Scientist: The target is the bacterial peptidoglycan transglycosylase RlpA, with this sequence: MISGARLALFALAAAACVTASGVEARSAVRAQAGVASWYGPGFHGRTTANGERFNTHALTAAHRTLPFGTKVRVTNNSNGRSVVVRINDRGPYAGGRVIDLSNASARSIGLSGLAKVSLARM

The starting design is a 92-residue minibinder: MSKEEEKELEKVFDEMEKDIIEEAKKYKNPKSYNVLLRIKDSKGKYLNNTMEAKAVSKKEIERHFEKYKKKILEILGPDAEIELFITPIENQ

This is the structural model for those sequences.
């Protein structure tokens, strides 16, 4: 649990945002927390699950279930930095992990190994 | 891949990671590695699994992988293709 108060706050913020904007409400409903990892450089040029070639410099990620093309804001919970990635691959399937980031995506949020992140679907 | 196959695969990946972690405890200063398993299932669809592993060498991780490769093929069928990518992690 990131925080029980945080979950309640998201619900309240989502309700409030319906009157001004639906964007935060959609993000709060689709929020996910877990552990992120990242691809090594050796995968560059290989084919991802959606059929495109992996570019270690592009802002992309793997997720088990989100549709390919989905934009996700990934926040590193330790430093608050975030990046928006496009889902183009499938996985991870182990260890409480929720997302695997490209090298560029990981570096942009200061991720240097496994780290706890929060995901918000855009 | 079916939900049953996915569930069994998760068990195999968790077991493999656990074995690597236990082996690493035998060493004082194992190195950290990013490990990516790339899998193409029998329908030609790709999926990946990553882990952070501590080990004395890439060869140690490769030995663990060979042990579990047969289990993965039993779940996904003999036509599945499995590749392993191992990269040292400089910033731990």
């Amino acid at each position: 649990m990131i925080s029980g108060a945080r979950l309640a706050l998201f619900a309240l913020a989502a309700a409030a945002c319906v009157t001004a904007s639906g964007v935060e409400a959609r993000s709060a409903v689709r929020a996910q927390a877990g552990v992120a990892s990242w691809y090594g450089p050796g995968f560059h040029g290989r084919t991802t699950a959606n059929g495109e070639r992996f570019n270690t410099h592009a802002l992309t990620a793997a997720h088990r279930t989100l549709p390919f093309g989905t934009k996700v804001r990934v926040t590193n919970n330790s430093n608050g930095r975030s990046v928006v990635v496009r889902i183009n691959d499938r996985g991870p399937y182990a260890g409480g992990r929720v997302i695997d980031l490209s090298n560029a995506s990981a570096r942009s949020i200061g991720l240097s190994g496994l780290a706890k992140v929060s995901l918000a679907r855009m | 891949m079916s939900k049953e196959e996915e569930k069994e695969l998760e068990k195999v990946f968790d077991e493999m990671e656990k074995d690597i972690i236990e082996e690493a405890k035998k060493y004082k200063n194992p190195k950290s590695y990013n490990v990516l398993l790339r899998i193409k299932d029998s329908k030609g669809k790709y999926l990946n699994n990553t882990m952070e592993a501590k080990a004395v060498s890439k060869k140690e991780i490769e030995r663990h992988f060979e042990k579990y490769k047969k289990k993965i093929l039993e779940i996904l069928g003999p036509d599945a293709e499995i590749e392993l990518f191992i990269t040292p992690i400089e910033n731990q």

Where do they meet?

Colleague: The binder's first helix lies against a target loop running from Asp89 to Arg97, especially Tyr93. Its second strand pairs with that loop and reaches target Asp100, while its other strands cover the target from Trp38 to Arg46. These structures and all the binding changes come from a computational model, not from measurement.

Scientist: If Asn34Tyr goes into the binder, is the complex more or less stable?

Colleague: Less stable, by prediction. Asn34, on the first strand, hydrogen-bonds to the backbone of target Trp38 and Gly40. The mutant has no reliable placement, so I can only infer that a bulky ring is a poor substitute for that small amide.

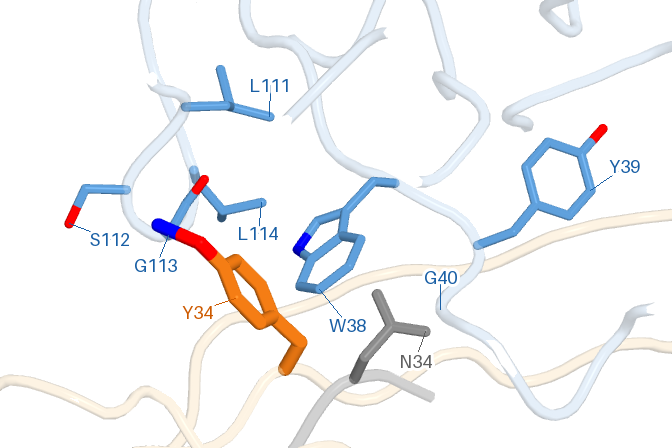
Asn34Tyr near target Trp38, Tyr39 and Gly40, with the old side chain gray, the new one orange and target residues blue. Dashes in these pictures mark polar contacts in a single prediction; the text counts only contacts that most of the models share.

Scientist: Does Phe13Met/Asn49Tyr weaken binding?

Colleague: No, predicted binding looks about the same. Helix residue 13 loses its hold on target Tyr93. On the second strand, Tyr49 still lies against that ring but gives up the asparagine's hydrogen bonds to the target backbone. Other hydrogen bonds shift too, with more lost than gained, so the contacts don't explain the tie. The start remains the running best.

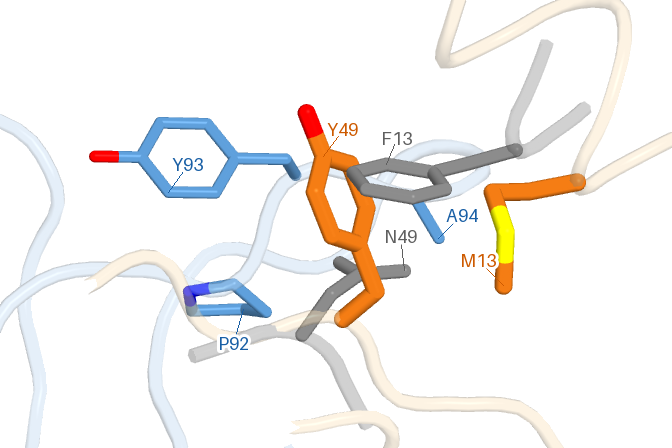
Phe13Met/Asn49Tyr beside target Pro92, Tyr93 and Ala94.

Scientist: Evaluate Glu10Pro/Thr87Ile against the running best.

Colleague: It is predicted to underperform badly. Glu10 forms a salt bridge with target Arg64 and touches Tyr93, while Thr87, on the third strand, rests on target Pro41. No dependable pose emerges. A helix-breaking proline is the natural suspect, but the two substitutions aren't separated.

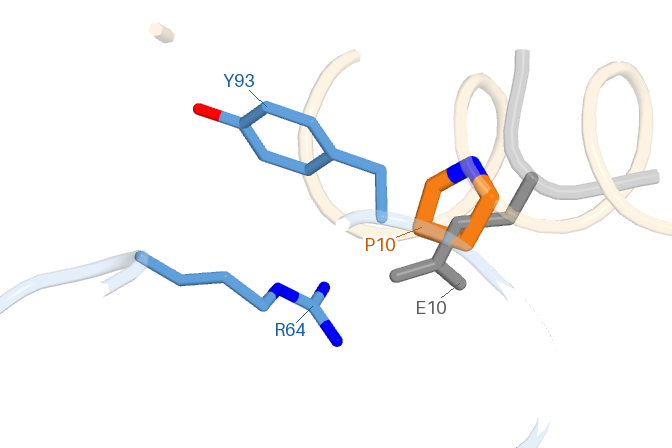
Glu10Pro with target Arg64 and Tyr93.

Scientist: Does Met1Leu/Phe85Trp/Asn91Gln compromise binding?

Colleague: Yes, in the prediction it does. Met1 touches target Tyr93, Phe85 on the third strand covers target Gly42, Phe43 and Arg46, and Asn91 has no lasting contact. Tryptophan may be too large for that patch, though the mutant's placement is uncertain and the other substitutions could contribute.

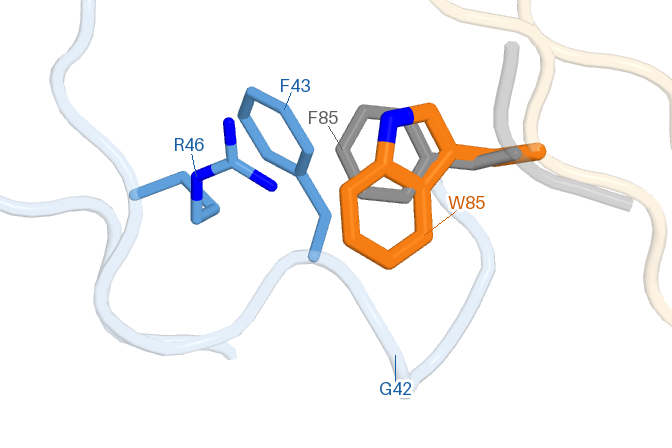
Phe85Trp with target Gly42, Phe43 and Arg46.

Scientist: Would Thr50Gln be a stronger or a weaker candidate?

Colleague: Weaker, the model suggests. Thr50, on the second strand, hydrogen-bonds to target Ser37 and Asp100. Glutamine is polar too, but longer, so it probably overshoots partners that a short hydroxyl side chain reaches. There is no trustworthy pose to confirm that.

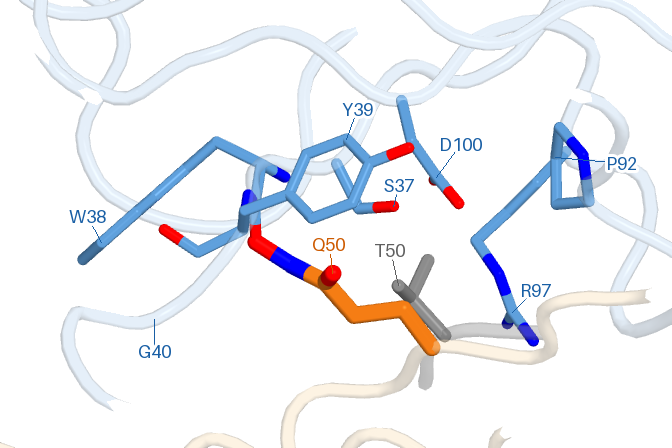
Thr50Gln among target Ser37, Trp38, Tyr39 and Asp100.

Scientist: With Glu10Ser/Asn34Gln, is the complex more or less stable?

Colleague: About equally stable, as modelled. Ser10 trades the salt bridge with target Arg64 for a hydrogen bond to the Tyr93 backbone. Gln34 keeps the bond to target Trp38 and leans on that residue, but loses Gly40. Binder Phe13 and Asn48 also pick up contacts, so gains may offset losses. Neither substitution is kept.

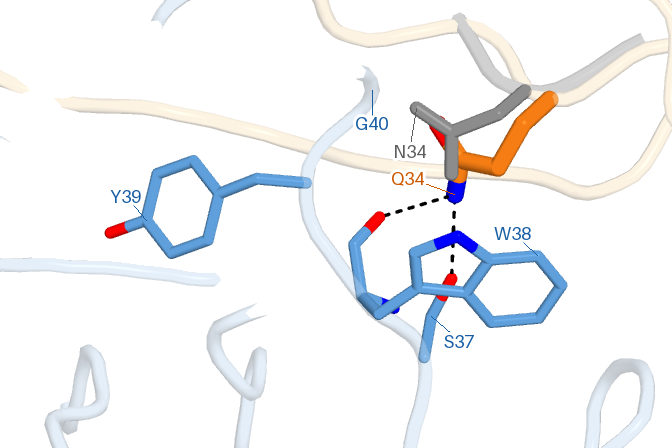
Asn34Gln with target Trp38, Tyr39 and Gly40.

Scientist: Does Phe85Tyr/Ile89Met weaken binding?

Colleague: No, it is expected to be essentially unaffected. Tyr85 stays against target Phe43 and Arg46, losing Gly42 but adding a hydrogen bond to the arginine. In the following loop, Met89 settles on target Trp38, which isoleucine only grazes. Both seem tolerated without improving anything, so the running best stands.

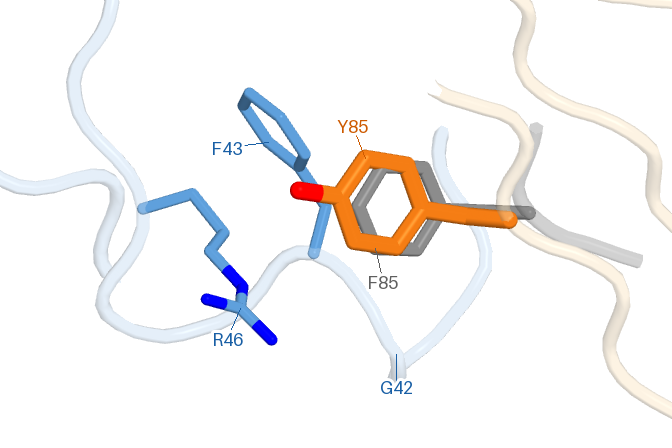
Phe85Tyr with target Gly42, Phe43 and Arg46.

Scientist: How does Asn48Ile compare with the running best?

Colleague: It is predicted to outperform it by a wide margin, and becomes the running best. Asn48, on the second strand, hydrogen-bonds to target Asp89. Isoleucine gives that up, keeps the backbone pairing with target Arg90, and nestles against Tyr39, Ala62 and Asp100. Despite the acidic residues nearby, this pocket apparently rewards nonpolar filling more than a hydrogen bond. Branched side chains like isoleucine also suit strands.

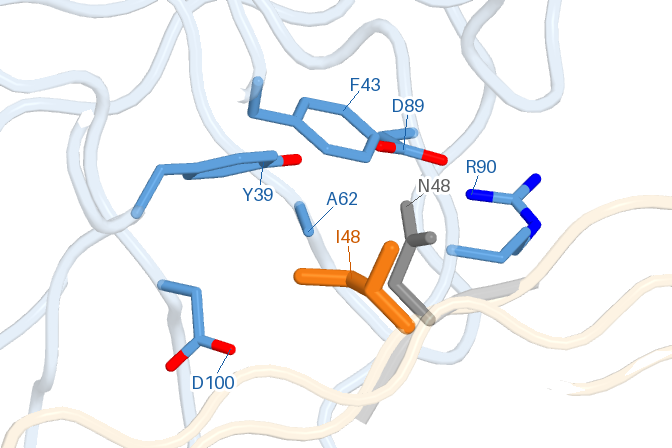
Asn48Ile among target Tyr39, Ala62, Asp89, Arg90 and Asp100.

Scientist: Does Leu37Ile/Leu47Gly compromise binding?

Colleague: No, it's a predicted improvement, and both are carried forward. Position 37, on the first strand, makes no regular target contact either way. Leu47 presses against target Arg90 and Tyr93, whereas glycine hardly reaches them. The contacts don't explain the gain. Glycine might relieve crowding, or isoleucine might steady its strand.

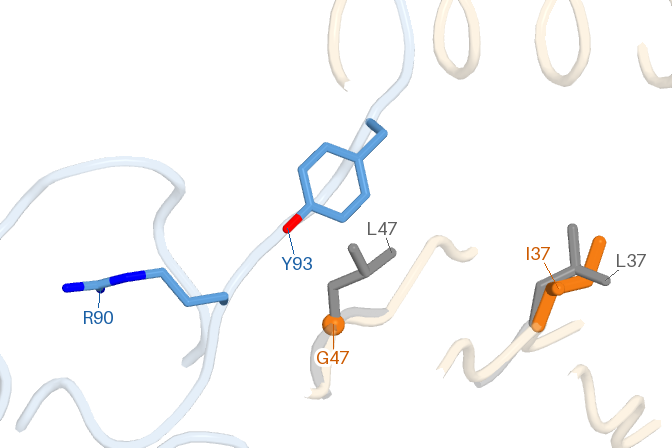
Leu37Ile/Leu47Gly with target Arg90 and Tyr93.

Scientist: Would Ile48Asn make a stronger or a weaker candidate now?

Colleague: Much weaker, by prediction. Asparagine hydrogen-bonds to target Asp100, its backbone pairs with Arg90 and Tyr93, and binder Arg38 gains a salt bridge with target Asp89. But the snug fit against target Tyr39 and Ala62 goes, and binder Leu36 and Asn49 lose packing as well. Extra polar contacts evidently don't repay that, so Ile48 stays.

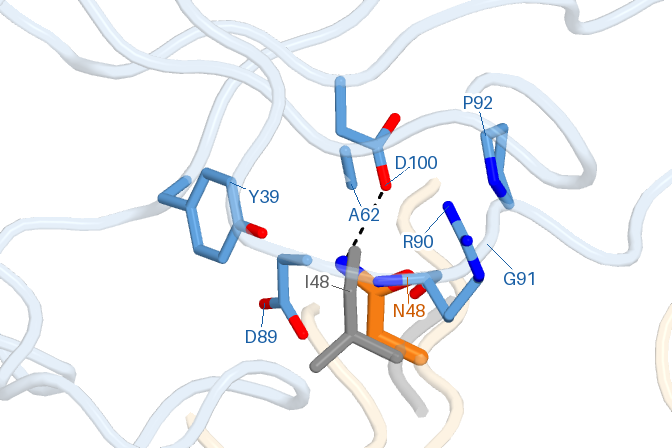
Ile48Asn among target Tyr39, Ala62, Arg90 and Asp100.

Scientist: If Leu9Glu/Glu17Arg/Gly47Leu goes in, is the complex more or less stable?

Colleague: Far less stable in the model, with no convincing pose. Leu9 and Gly47 only brush target Tyr93, but Glu17, on the helix, forms a salt bridge with target Arg97. Arginine there would replace attraction with repulsion. That is a plausible cause, although the new charge at 9 and the restored bulk at 47 may also matter.

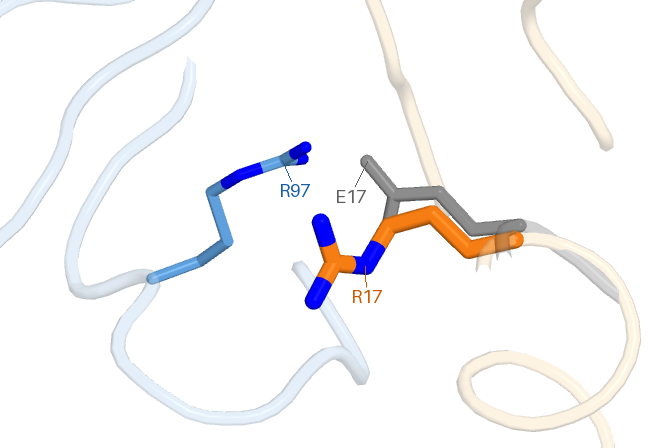
Glu17Arg beside target Arg97, with the mutant laid onto the earlier design's pose.

Scientist: Does Arg38Asp/Tyr46Phe weaken binding?

Colleague: Yes, the predicted loss is large. Binder Arg38, on the first strand, sits near the like charge of target Arg46, so an acid might look attractive. Yet Asp38 makes no salt bridge and loses the hydrogen bond to the target Thr47 backbone, keeping only Phe43. Meanwhile binder Tyr46 rests on target Thr47 and Ala49, and phenylalanine makes only glancing contact. Either loss could be responsible.

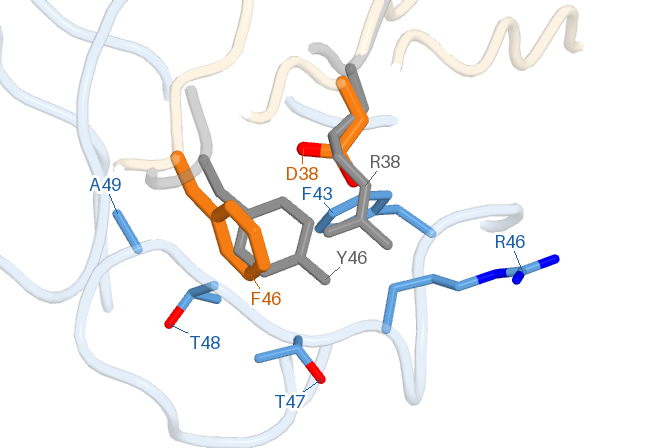
Arg38Asp/Tyr46Phe with target Phe43, Arg46, Thr47 and Ala49.

Scientist: Evaluate Leu36Thr/Glu52Pro against the running best.

Colleague: It is predicted to do better, and takes over as the running best. On the first strand, Thr36 lets go of target Tyr39 but keeps Phe43 and adds a hydrogen bond to the Gly40 backbone. Pro52, on the second strand, loses glutamate's hydrogen bond to target Leu114 while still lying against it. Binder Asn34 and Thr50 gain contacts with target Gly40 and Trp38, respectively. The pair may seat the sheet more closely.

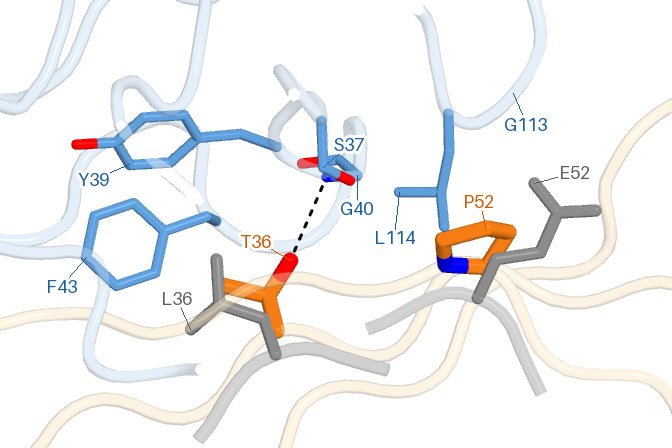
Leu36Thr/Glu52Pro with target Tyr39, Gly40, Phe43 and Leu114.

Scientist: Does Asn49Gln/Met51Phe compromise binding?

Colleague: No, the prediction matches the running best, and neither is kept. Gln49 hydrogen-bonds to the backbone of target Ala94 as well as Tyr93, and its packing shifts to Ala94. Position 51 only skims target Ser37 and Arg97 with either side chain. Binder Phe13 gains contact with Ala94, but Glu10 loses its salt bridge and Thr50 loses its grip on target Tyr39 and Arg97, perhaps cancelling the gains.

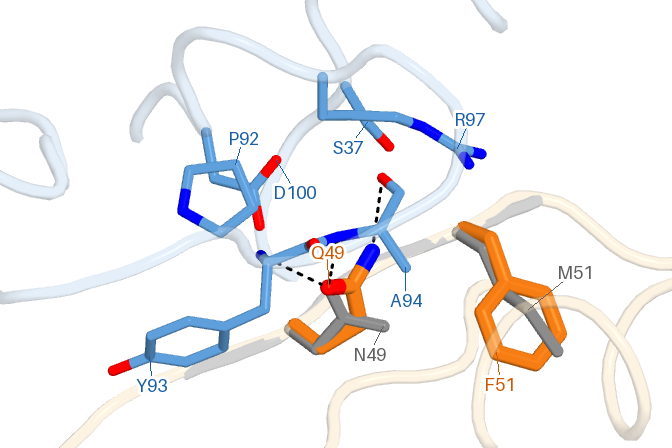
Asn49Gln/Met51Phe with target Ser37, Tyr93, Ala94 and Arg97.

Scientist: Would Phe13Tyr/Asn49Gln/Ala80Gly be a stronger or a weaker candidate?

Colleague: Stronger, as computed, so it becomes the running best. Tyr13 spans target Tyr93 and Ala94. Gln49 lies against target Pro92 and Ala94 and hydrogen-bonds to the Tyr93 and Ala94 backbone. Gly80 sits in a loop with no settled target contact. Fuller coverage of the target loop may outweigh losing the salt bridge between binder Glu10 and target Arg64. Gln49 gave only a tie alongside Phe51, so the credit belongs to the combination.

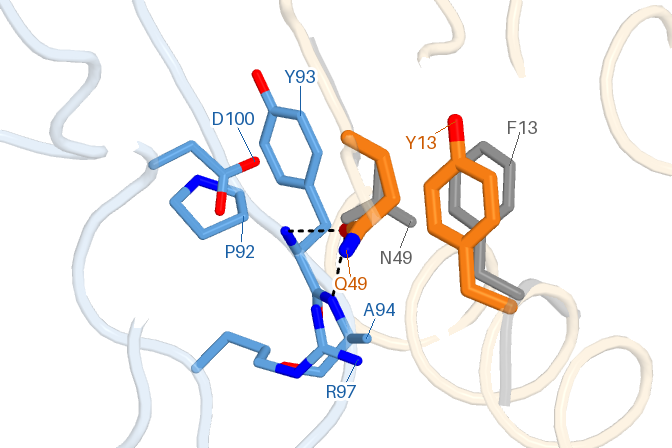
Phe13Tyr/Asn49Gln with target Pro92, Tyr93 and Ala94.

Scientist: With Glu10Val, is the complex more or less stable?

Colleague: Less stable, by prediction. Glu10 now lies along target Ala94 and Gly95. Valine touches Tyr93 and Ala94 instead, and binder Glu6 picks up a salt bridge with target Arg64, so the contacts give no clear reason. Since serine was tolerated in an earlier pair, charge seems dispensable. This helix position may simply prefer a polar side chain that doesn't branch near the backbone.

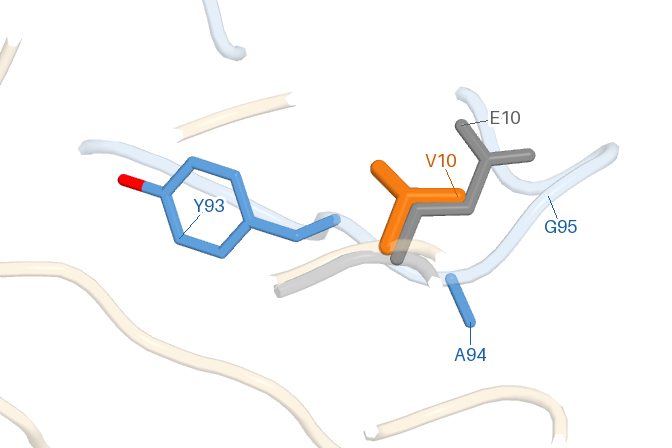
Glu10Val with target Tyr93, Ala94 and Gly95.

Scientist: Does Asn34Lys/Met51Asp/Phe85Ala weaken binding?

Colleague: Yes, sharply in the model. Lys34 still touches target Trp38 but loses the backbone hydrogen bonds there and at Gly40. Ala85 keeps target Phe43 but no longer reaches Arg46. Asp51 forms a salt bridge with target Arg97, while binder Glu17 loses its own and the helix loses contact with target Gly95. Binder Glu83 also gains a salt bridge with target Arg46, but the new charge pairs apparently cannot cover these losses.

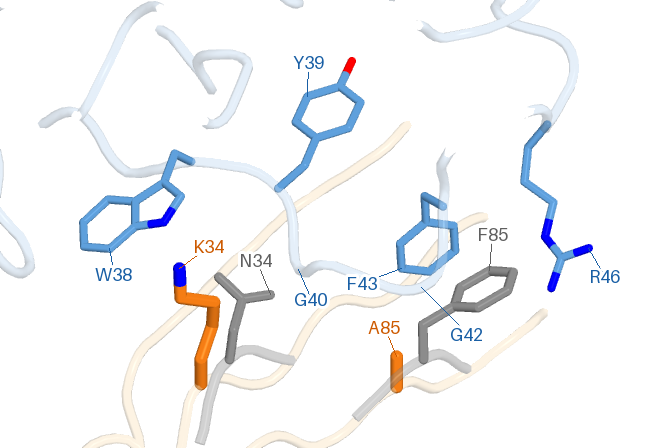
Asn34Lys and Phe85Ala with target Trp38, Gly40, Phe43 and Arg46.

Scientist: Which design comes out best overall?

Colleague: The one carrying Phe13Tyr/Leu36Thr/Leu37Ile/Leu47Gly/Asn48Ile/Asn49Gln/Glu52Pro/Ala80Gly. It is predicted to bind far better than the start, with a confidently modelled interface. Its sequence is: MSKEEEKELEKVYDEMEKDIIEEAKKYKNPKSYNVTIRIKDSKGKYGIQTMPAKAVSKKEIERHFEKYKKKILEILGPDGEIELFITPIENQ

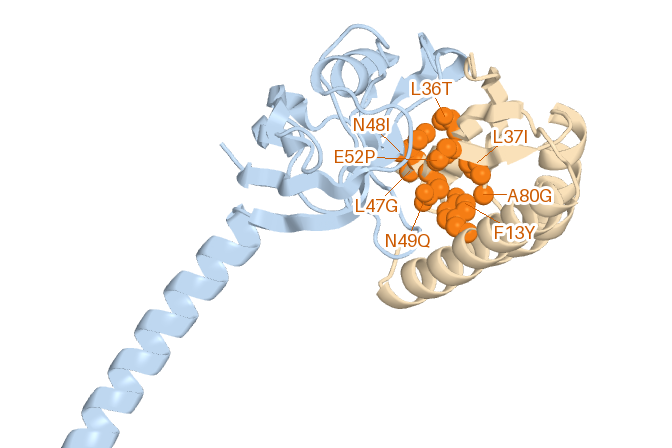
The final complex, with the target pale blue, the binder pale orange and side chains that differ from the start as orange spheres.

Scientist: So what does this target want from a binder?

Colleague: Most clearly, the predictions favor a branched nonpolar side chain at binder position 48, against target Tyr39, on a strand paired with target Arg90. They also favor the short hydroxyl of Thr50 between target Ser37 and Asp100, and an amide at 34 facing the target Trp38 backbone.

With less certainty, because these changed in groups, they favor Tyr13 and Gln49 around target Tyr93 and Ala94, Thr36 by target Gly40, Pro52 on target Leu114, and Gly47 together with Ile37. They support keeping an acid at 17 opposite target Arg97, phenylalanine or tyrosine at 85 over target Phe43, and binder Arg38 and Tyr46 by target Thr47.

They disfavor asparagine at 48, glutamine at 50, tyrosine at 34 and valine at 10. Proline in the helix, a positive charge at 17, and a much larger or smaller side chain at 85 are suspect too. Added salt bridges don't guarantee a predicted gain here, while close packing and hydrogen bonds to the target backbone are generally worth protecting.